# Reading a minibinder interface on a Bifidobacterium WhiB regulator

The target is a WhiB family transcriptional regulator from Bifidobacterium, or possibly one domain of it.

Target sequence: MNGRDTMPACARIAAVDPDLADRMWNTVTTADGQDLIDERMRGKGRMLCSACPMRLDCISRALVNGWKDKAVYGGLDYPHRWTLARLIGRDLHIDAGGLHRIPQHRVRDWLA

The site is largely helical, mixing leucines with charged side chains, and includes a short loop and the target's C-terminal end. The starting design is a 70-residue minibinder.

Starting sequence: EDEEIKKLRRRLIRLVLKVFEANYSGSDKFDKASEAIMESYLEQLDKVEEKDIRTVIKEFIKELEKLLKN

Predicted complex (target, then binder):
Amino acid sequence: MNGRDTMPACARIAAVDPDLADRMWNTVTTADGQDLIDERMRGKGRMLCSACPMRLDCISRALVNGWKDKAVYGGLDYPHRWTLARLIGRDLHIDAGGLHRIPQHRVRDWLA
Amino acid sequence: EDEEIKKLRRRLIRLVLKVFEANYSGSDKFDKASEAIMESYLEQLDKVEEKDIRTVIKEFIKELEKLLKN
Repeated sequence: MNGRDTMPACARIAAVDPDLADRMWNTVTTADGQDLIDERMRGKGRMLCSACPMRLDCISRALVNGWKDKAVYGGLDYPHRWTLARLIGRDLHIDAGGLHRIPQHRVRDWLA
Repeated sequence: EDEEIKKLRRRLIRLVLKVFEANYSGSDKFDKASEAIMESYLEQLDKVEEKDIRTVIKEFIKELEKLLKN
């Protein structure tokens, strides 16, 4: 089996062009320390996430870890991830910030 | 507990993910409408009695389906 055929696009791009990967899924830090979003490249990164076979795994990992950064995980920025955490937490009777208390695969299954 | 409610919530979450995907290619008007619907639903869920949960979820599903048709 060819590992590159199953590797997410973000990992493939990060391996050869980490600055491009940051523009697509993360932020660019300015000289004065501000994190900026390259909206055009973010759009392209999000499109790649929508086709990613690992999309739900990536989302579920971000939800259980409660990451609040400006990066995109599974195509979702933090406000979307927070809304989703609130909806899932309501169904599981867990505060949205407490999803770390359940296994990631349970959150992933909930999204499938 | 109530399996019907769990199935409706799961369907709702799937629609929410579809709306989030549409936000990236949608207009500013679509983005603002979707945000308003999400916050309205979350506010209703915080206040709703258990007997009314199915109605709220079904209404929210219909709102998201209507939004996605635009």

The binder's helix 1 lies along target Leu76, His80, Leu84 and Leu87, while its helix 2 meets target Thr83, Arg86, Leu87 and Arg90. Every structure and outcome here is a computational prediction, untested by experiment. Each variant is built on, and compared with, the current lead, initially the starting design.

## 1. p.Leu17Ala

Introduce p.Leu17Ala and what you get is a large decline in predicted binding. Leu17, in helix 1, rests against target Leu84. With alanine there is no reliable binding pose, so new contacts cannot be described. Removing most of this greasy side chain probably takes away support that the interface needs.

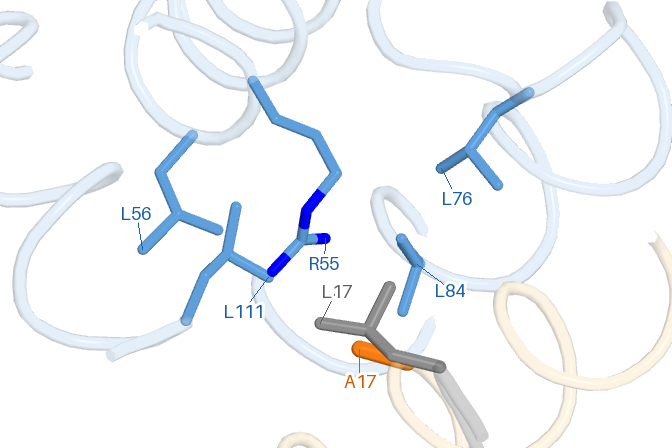
Binder p.Leu17Ala near target Leu76 and Leu84, with the old side chain gray, the new one orange and target residues blue. In every panel, a dashed line is a polar contact in that particular model; the text counts only contacts that most of the models share.

## 2. p.Glu21Asp

With p.Glu21Asp, predicted binding improves over the current lead. Both acids form a salt bridge from helix 1 to target Arg55, while binder Arg14 loses its hydrogen bond to the backbone of target Ala112. These contacts do not explain the gain, though the shorter aspartate may give up less flexibility on pairing. This variant becomes the current lead.

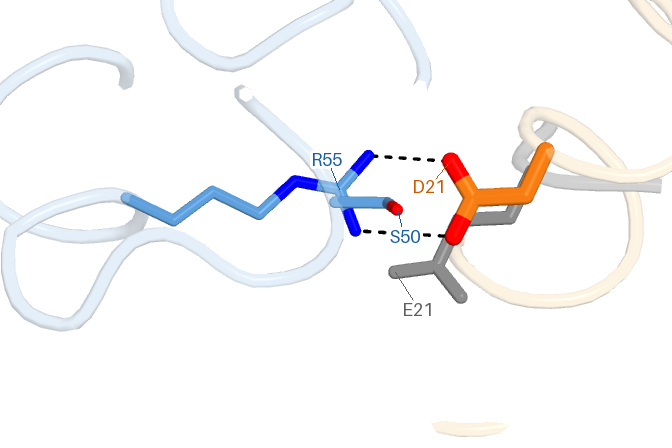
Binder p.Glu21Asp with target Ser50 and Arg55.

## 3. p.Arg10Lys

The p.Arg10Lys variant is predicted to bind about as well as the current lead. Either side chain reaches from helix 1 to touch target Ala112. Both are long and positively charged, which seems sufficient here. Arg10 is kept.

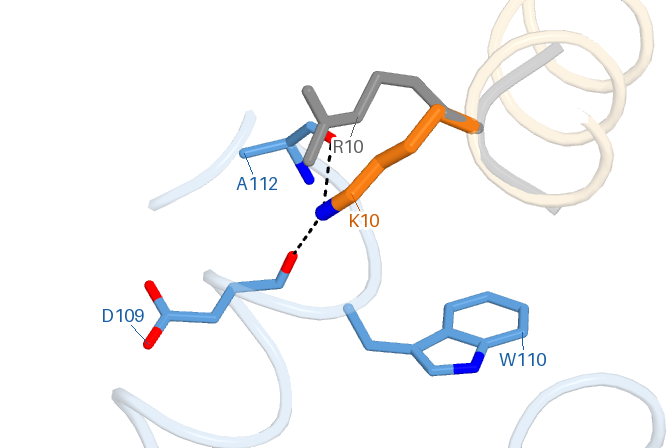
Binder p.Arg10Lys with target Asp109, Trp110 and Ala112.

## 4. p.Leu42Ile

If p.Leu42Ile is applied, binding is expected to stay roughly flat. Leu42, in helix 2, lies against target Arg86, Leu87 and Arg90. Isoleucine loses Arg90 but keeps the others, and binder Leu17 gains contact with target Leu76. A differently branched hydrophobic residue appears acceptable, but the lead is unchanged.

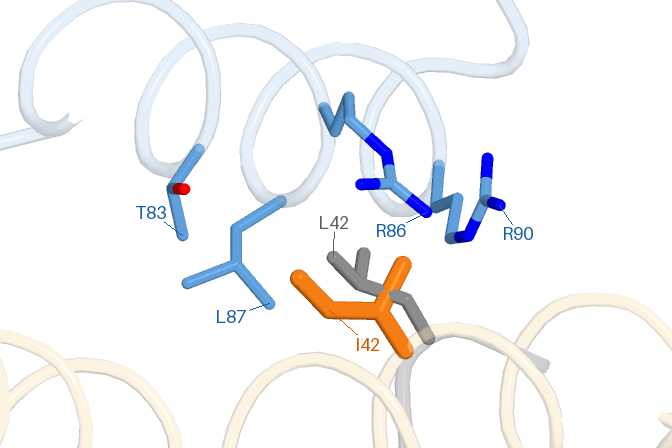
Binder p.Leu42Ile with target Arg86, Leu87 and Arg90.

## 5. p.Phe20Asn

The model's verdict on p.Phe20Asn is severely impaired binding. Phe20, in helix 1, sits against target Leu76, His80 and Thr83. Asparagine keeps Leu76 and His80 and hydrogen-bonds to the backbone of target Gly75, but loses Thr83. The pose shifts, and binder Val16 and Asn23 part from target Leu87 and His80, respectively. A small amide is probably a poor substitute for a broad nonpolar ring, so Phe20 stays.

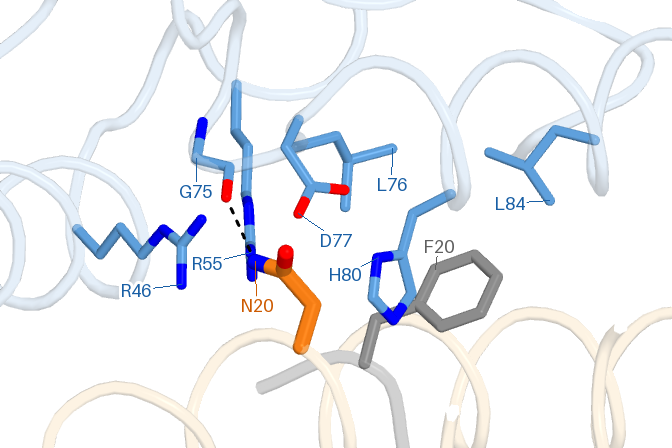
Binder p.Phe20Asn with target Gly75, Leu76 and His80.

## 6. p.Tyr24Phe

Introduce p.Tyr24Phe and you get no real shift in predicted binding. Tyr24, in helix 1, leans on target Arg46, Gly75 and His80, with hydrogen bonds to His80 and the backbones of Gly75 and Asp77. Phenylalanine lacks the hydroxyl and touches only target Arg46 and Met47. The hydrogen bonds may be worth little overall, since polar groups must shed water to form them, or the new packing may compensate. Tyr24 is retained.

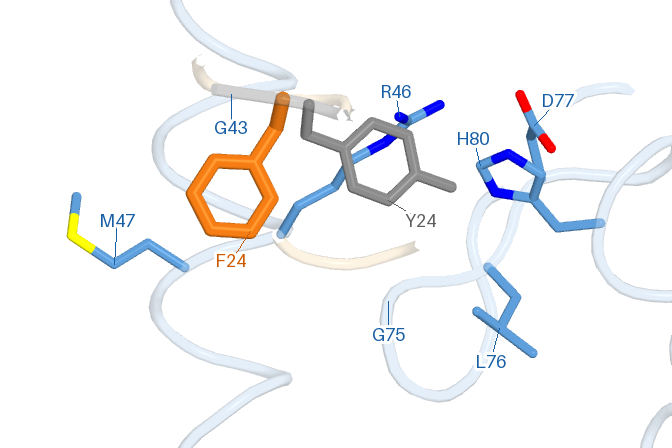
Binder p.Tyr24Phe with target Arg46, Met47, Gly75, Asp77 and His80.

## 7. p.Asp21Ser

With p.Asp21Ser, modelled binding deteriorates versus the current lead. The salt bridge to target Arg55 becomes a hydrogen bond from a neutral hydroxyl. Binder Asn23 also leaves target His80, although binder Tyr24 and Met38 pick up packing elsewhere. Taken with the glutamate result, this suggests that shortness alone is not enough and that charge matters. Asp21 stays.

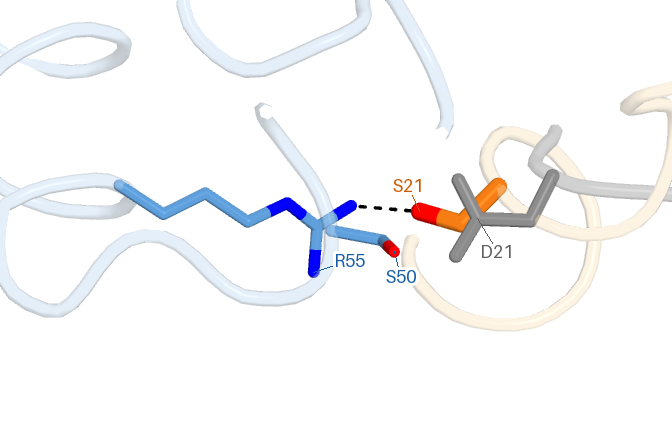
Binder p.Asp21Ser with target Ser50 and Arg55.

## 8. p.Phe20Leu

The p.Phe20Leu variant is a weaker predicted binder than the current lead. Leucine keeps phenylalanine's contacts with target Leu76 and His80 but trades Thr83 for Leu84. It is still hydrophobic, so the loss may reflect shape: a branched chain cannot offer the flat face of a ring. The mutation is dropped.

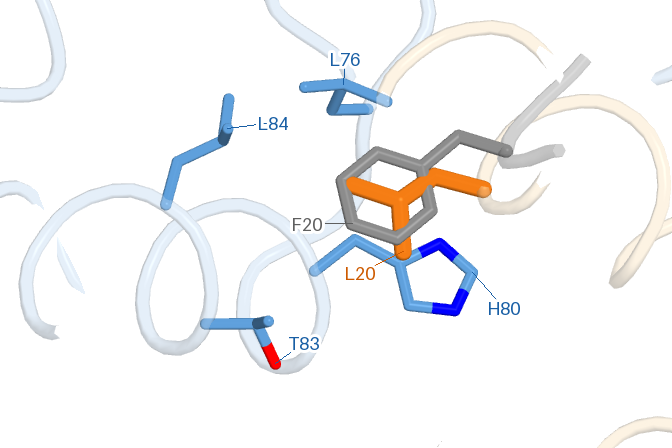
Binder p.Phe20Leu with target Leu76, His80, Thr83 and Leu84.

## 9. p.Phe20Trp

If p.Phe20Trp is applied, binding is expected to go down. Tryptophan keeps target Leu76, His80 and Thr83, and adds Leu84 and a backbone hydrogen bond with Arg46. Although other contacts form too, binder Val16 loses target Leu87 and binder Asn23 loses target His80. The larger ring may crowd its neighbours out of position. The lead keeps Phe20.

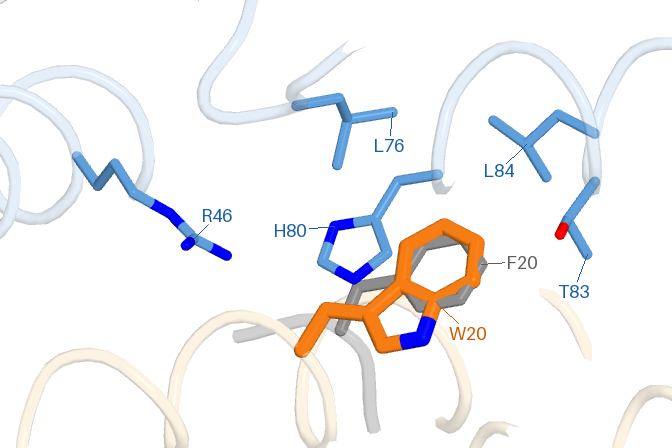
Binder p.Phe20Trp with target Arg46, Leu76, His80, Thr83 and Leu84.

## 10. p.Leu17Phe

For p.Leu17Phe, the model reports impaired binding. In the current lead, Leu17 only grazes target Arg55, Leu56, Ile59, Leu76 and Leu84. Phenylalanine presses against Leu56, Ile59, Leu76, Leu84 and Leu111, while binder Arg10 loses target Ala112. Closer packing need not mean a better fit. Given the alanine result, this hollow seems to suit a medium-sized side chain, and Leu17 stays.

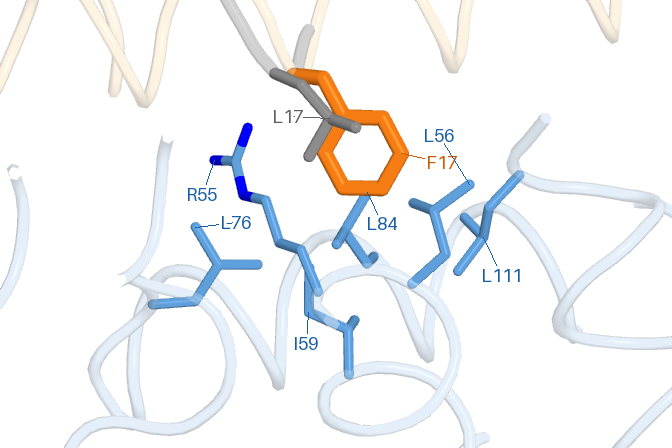
Binder p.Leu17Phe with target Leu56, Ile59, Leu76, Leu84 and Leu111.

## 11. p.Ile13Met

Introduce p.Ile13Met and predicted binding is essentially unchanged. Ile13, in helix 1, contacts target Trp110 and Leu111. Methionine keeps only Trp110, and binder Arg10 loses target Ala112. Remaining nonpolar may be enough to make the exchange tolerable. The lead keeps isoleucine.

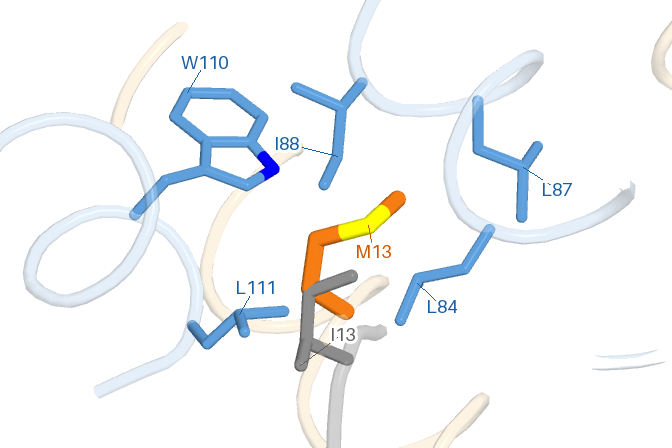
Binder p.Ile13Met with target Trp110 and Leu111.

## 12. p.Leu42Arg

With p.Leu42Arg, computed binding deteriorates sharply. Leucine's packing against target Arg86, Leu87 and Arg90 gives way to a hydrogen bond to Thr83 and a backbone hydrogen bond with Arg86, and the new positive charge sits close to that arginine. Binder Asp46 replaces Glu39 as the salt-bridge partner of Arg86, while binder Val16 and Met38 lose their packing. Charge repulsion and lost hydrophobic contact probably both contribute, since isoleucine is tolerated. Leu42 remains.

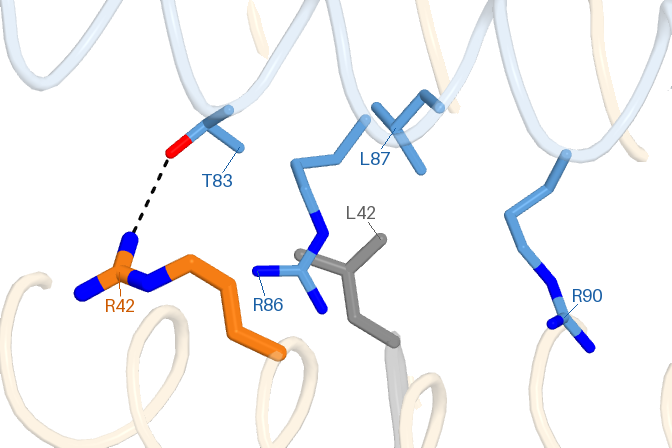
Binder p.Leu42Arg with target Thr83, Arg86, Leu87 and Arg90.

## 13. p.Met38Gln

The p.Met38Gln variant is predicted to bind more weakly than the current lead. Both residues reach from helix 2 to target Thr83, but glutamine brings a polar amide to that contact. Binder Glu39 loses its salt bridge to target Arg86, and contacts around the target's C-terminus rearrange. Methionine's nonpolar surface may suit the threonine methyl group better, and Met38 is kept.

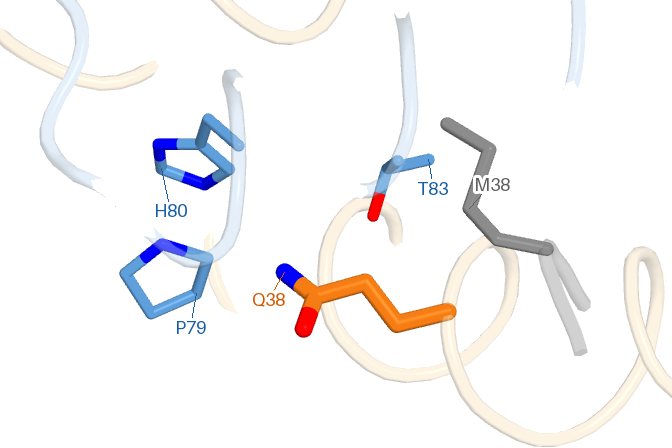
Binder p.Met38Gln with target Pro79, His80 and Thr83.

## 14. p.Arg9Gln

If p.Arg9Gln is applied, binding is expected to go up. Arg9, in helix 1, forms a salt bridge with target Asp91. Glutamine hydrogen-bonds to Asp91 instead and nestles against both it and target Trp110. Binder Lys6 and Arg10 also reach Trp110, while Ile13 leaves it, and Arg10 exchanges its contact with target Ala112 for a hydrogen bond to the backbone of target Asp109.

This reorganization may outweigh the lost salt bridge. Removing a positive charge could also help, as Arg9 lies near target Arg90 in the starting design. This variant becomes the current lead, carrying p.Arg9Gln + p.Glu21Asp.

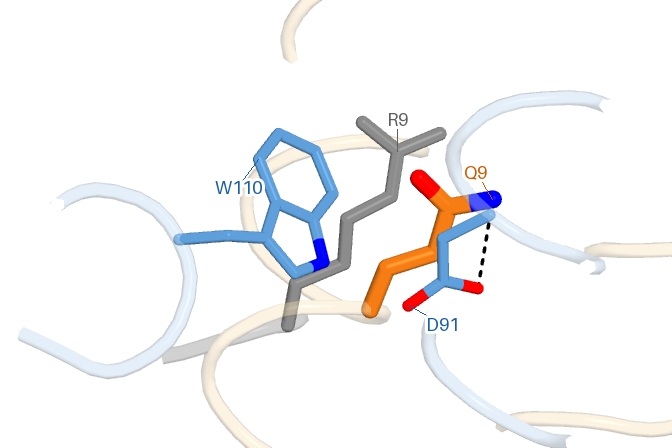
Binder p.Arg9Gln with target Asp91 and Trp110.

## 15. p.Arg14Lys

The model's verdict on p.Arg14Lys is greatly impaired binding. Arg14, in helix 1, merely brushes target Leu111 and Ala112, and lysine brushes only Ala112. Elsewhere, binder Lys6 loses target Trp110, and binder Tyr41 replaces Ile13 against target Leu87. The faint direct contacts do not explain so large a drop, which may be indirect. Arg14 stays.

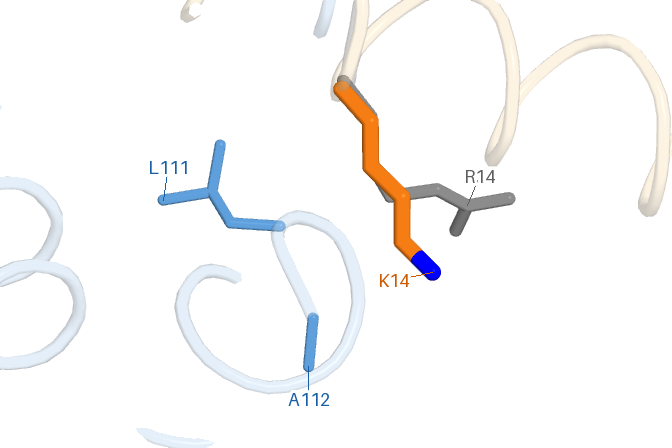
Binder p.Arg14Lys with target Leu111 and Ala112.

## 16. p.Phe20Leu with Gln9 present

Introduce p.Phe20Leu into the current lead and what you get is a steep decline in predicted binding. Leucine again keeps target Leu76 and His80 and loses Thr83, but this time gains nothing from Leu84. That may be why the penalty is larger than in variant 8, a reminder that a mutation's cost depends on its background. Phe20 is retained.

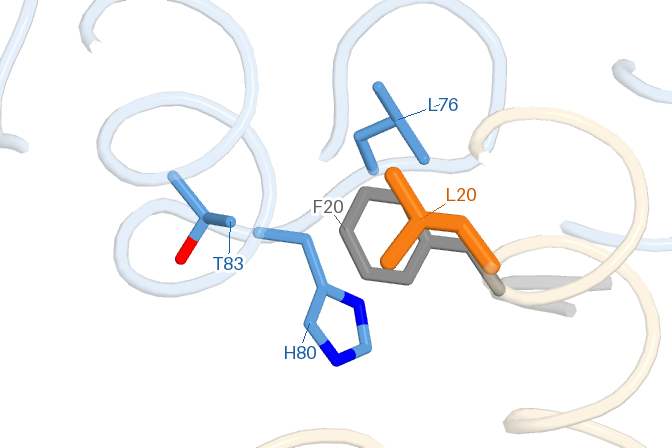
Binder p.Phe20Leu with target Leu76, His80 and Thr83.

## 17. p.Ile13Gln

With p.Ile13Gln, predicted binding falls far below the current lead. Ile13 now lies against target Leu84, Leu87 and Leu111, whereas glutamine touches only target Trp110. Binder Lys6 and Gln9 both lose Trp110, and Gln9 loses its hydrogen bond to target Asp91. Methionine, similar in length, is tolerated in the earlier lead, so the likely problem is a polar amide facing leucines. Ile13 stays.

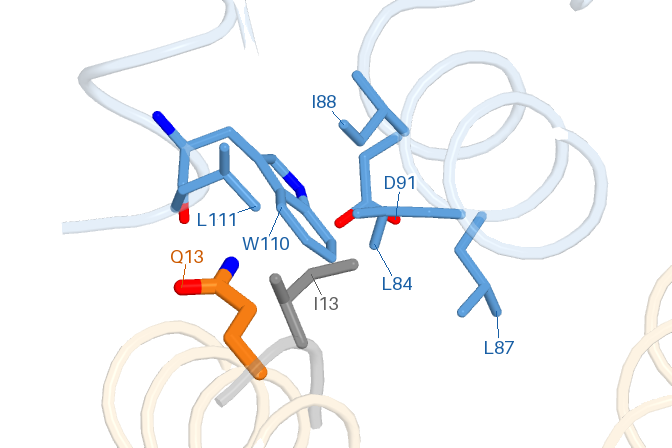
Binder p.Ile13Gln with target Leu84, Leu87, Asp91, Trp110 and Leu111.

## 18. p.Lys6Trp

The p.Lys6Trp variant is about level with the current lead in modelled binding. Lysine and tryptophan both reach from early in helix 1 to target Trp110, and binder Arg10 gains a hydrogen bond to the backbone of target Ala112. Lysine's hydrocarbon stem may already supply the useful packing. The mutation is not adopted.

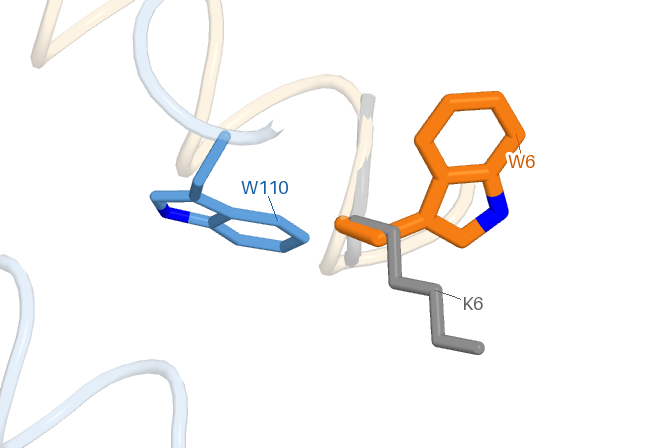
Binder p.Lys6Trp with target Trp110.

## The final design

The best design is p.Arg9Gln + p.Glu21Asp. Its predicted binding is far better than that of the starting design, and its interface is modelled with confidence.

Final sequence: EDEEIKKLQRRLIRLVLKVFDANYSGSDKFDKASEAIMESYLEQLDKVEEKDIRTVIKEFIKELEKLLKN

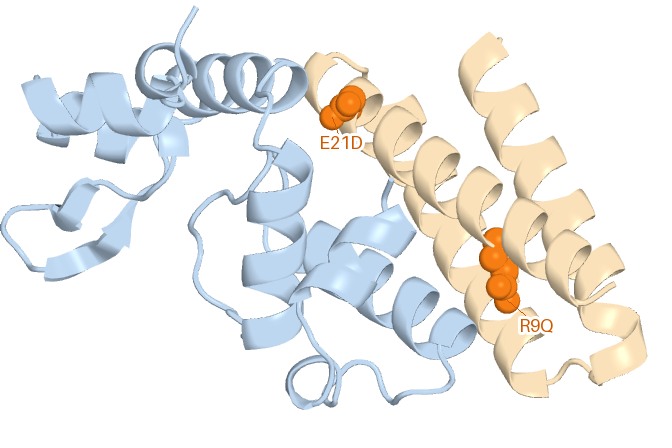
The whole final complex, with the target pale blue, the binder pale orange and side chains that differ from the start as orange spheres.

## What this target wants from a binder

The predictions favor a well-fitted hydrophobic stripe on helix 1: a nonpolar residue at position 13 facing target Leu84, Leu87 and Leu111, leucine at 17 near target Leu76, and phenylalanine at 20 against target Leu76, His80 and Thr83. On helix 2, they favor methionine at 38 against target Thr83 and leucine or isoleucine at 42 beside target Arg86 and Leu87.

Among polar positions, they favor aspartate at 21 for target Arg55, glutamine at 9 for target Asp91 and Trp110, and arginine at 14, though its role is unclear. Binder positions 6, 10 and 24 accept the substitutions tried.

The changes to avoid, according to these predictions, are polar residues at the hydrophobic positions, smaller or bulkier side chains at 17 and 20, loss of the negative charge at 21, and a positive charge at 42 beside target Arg86.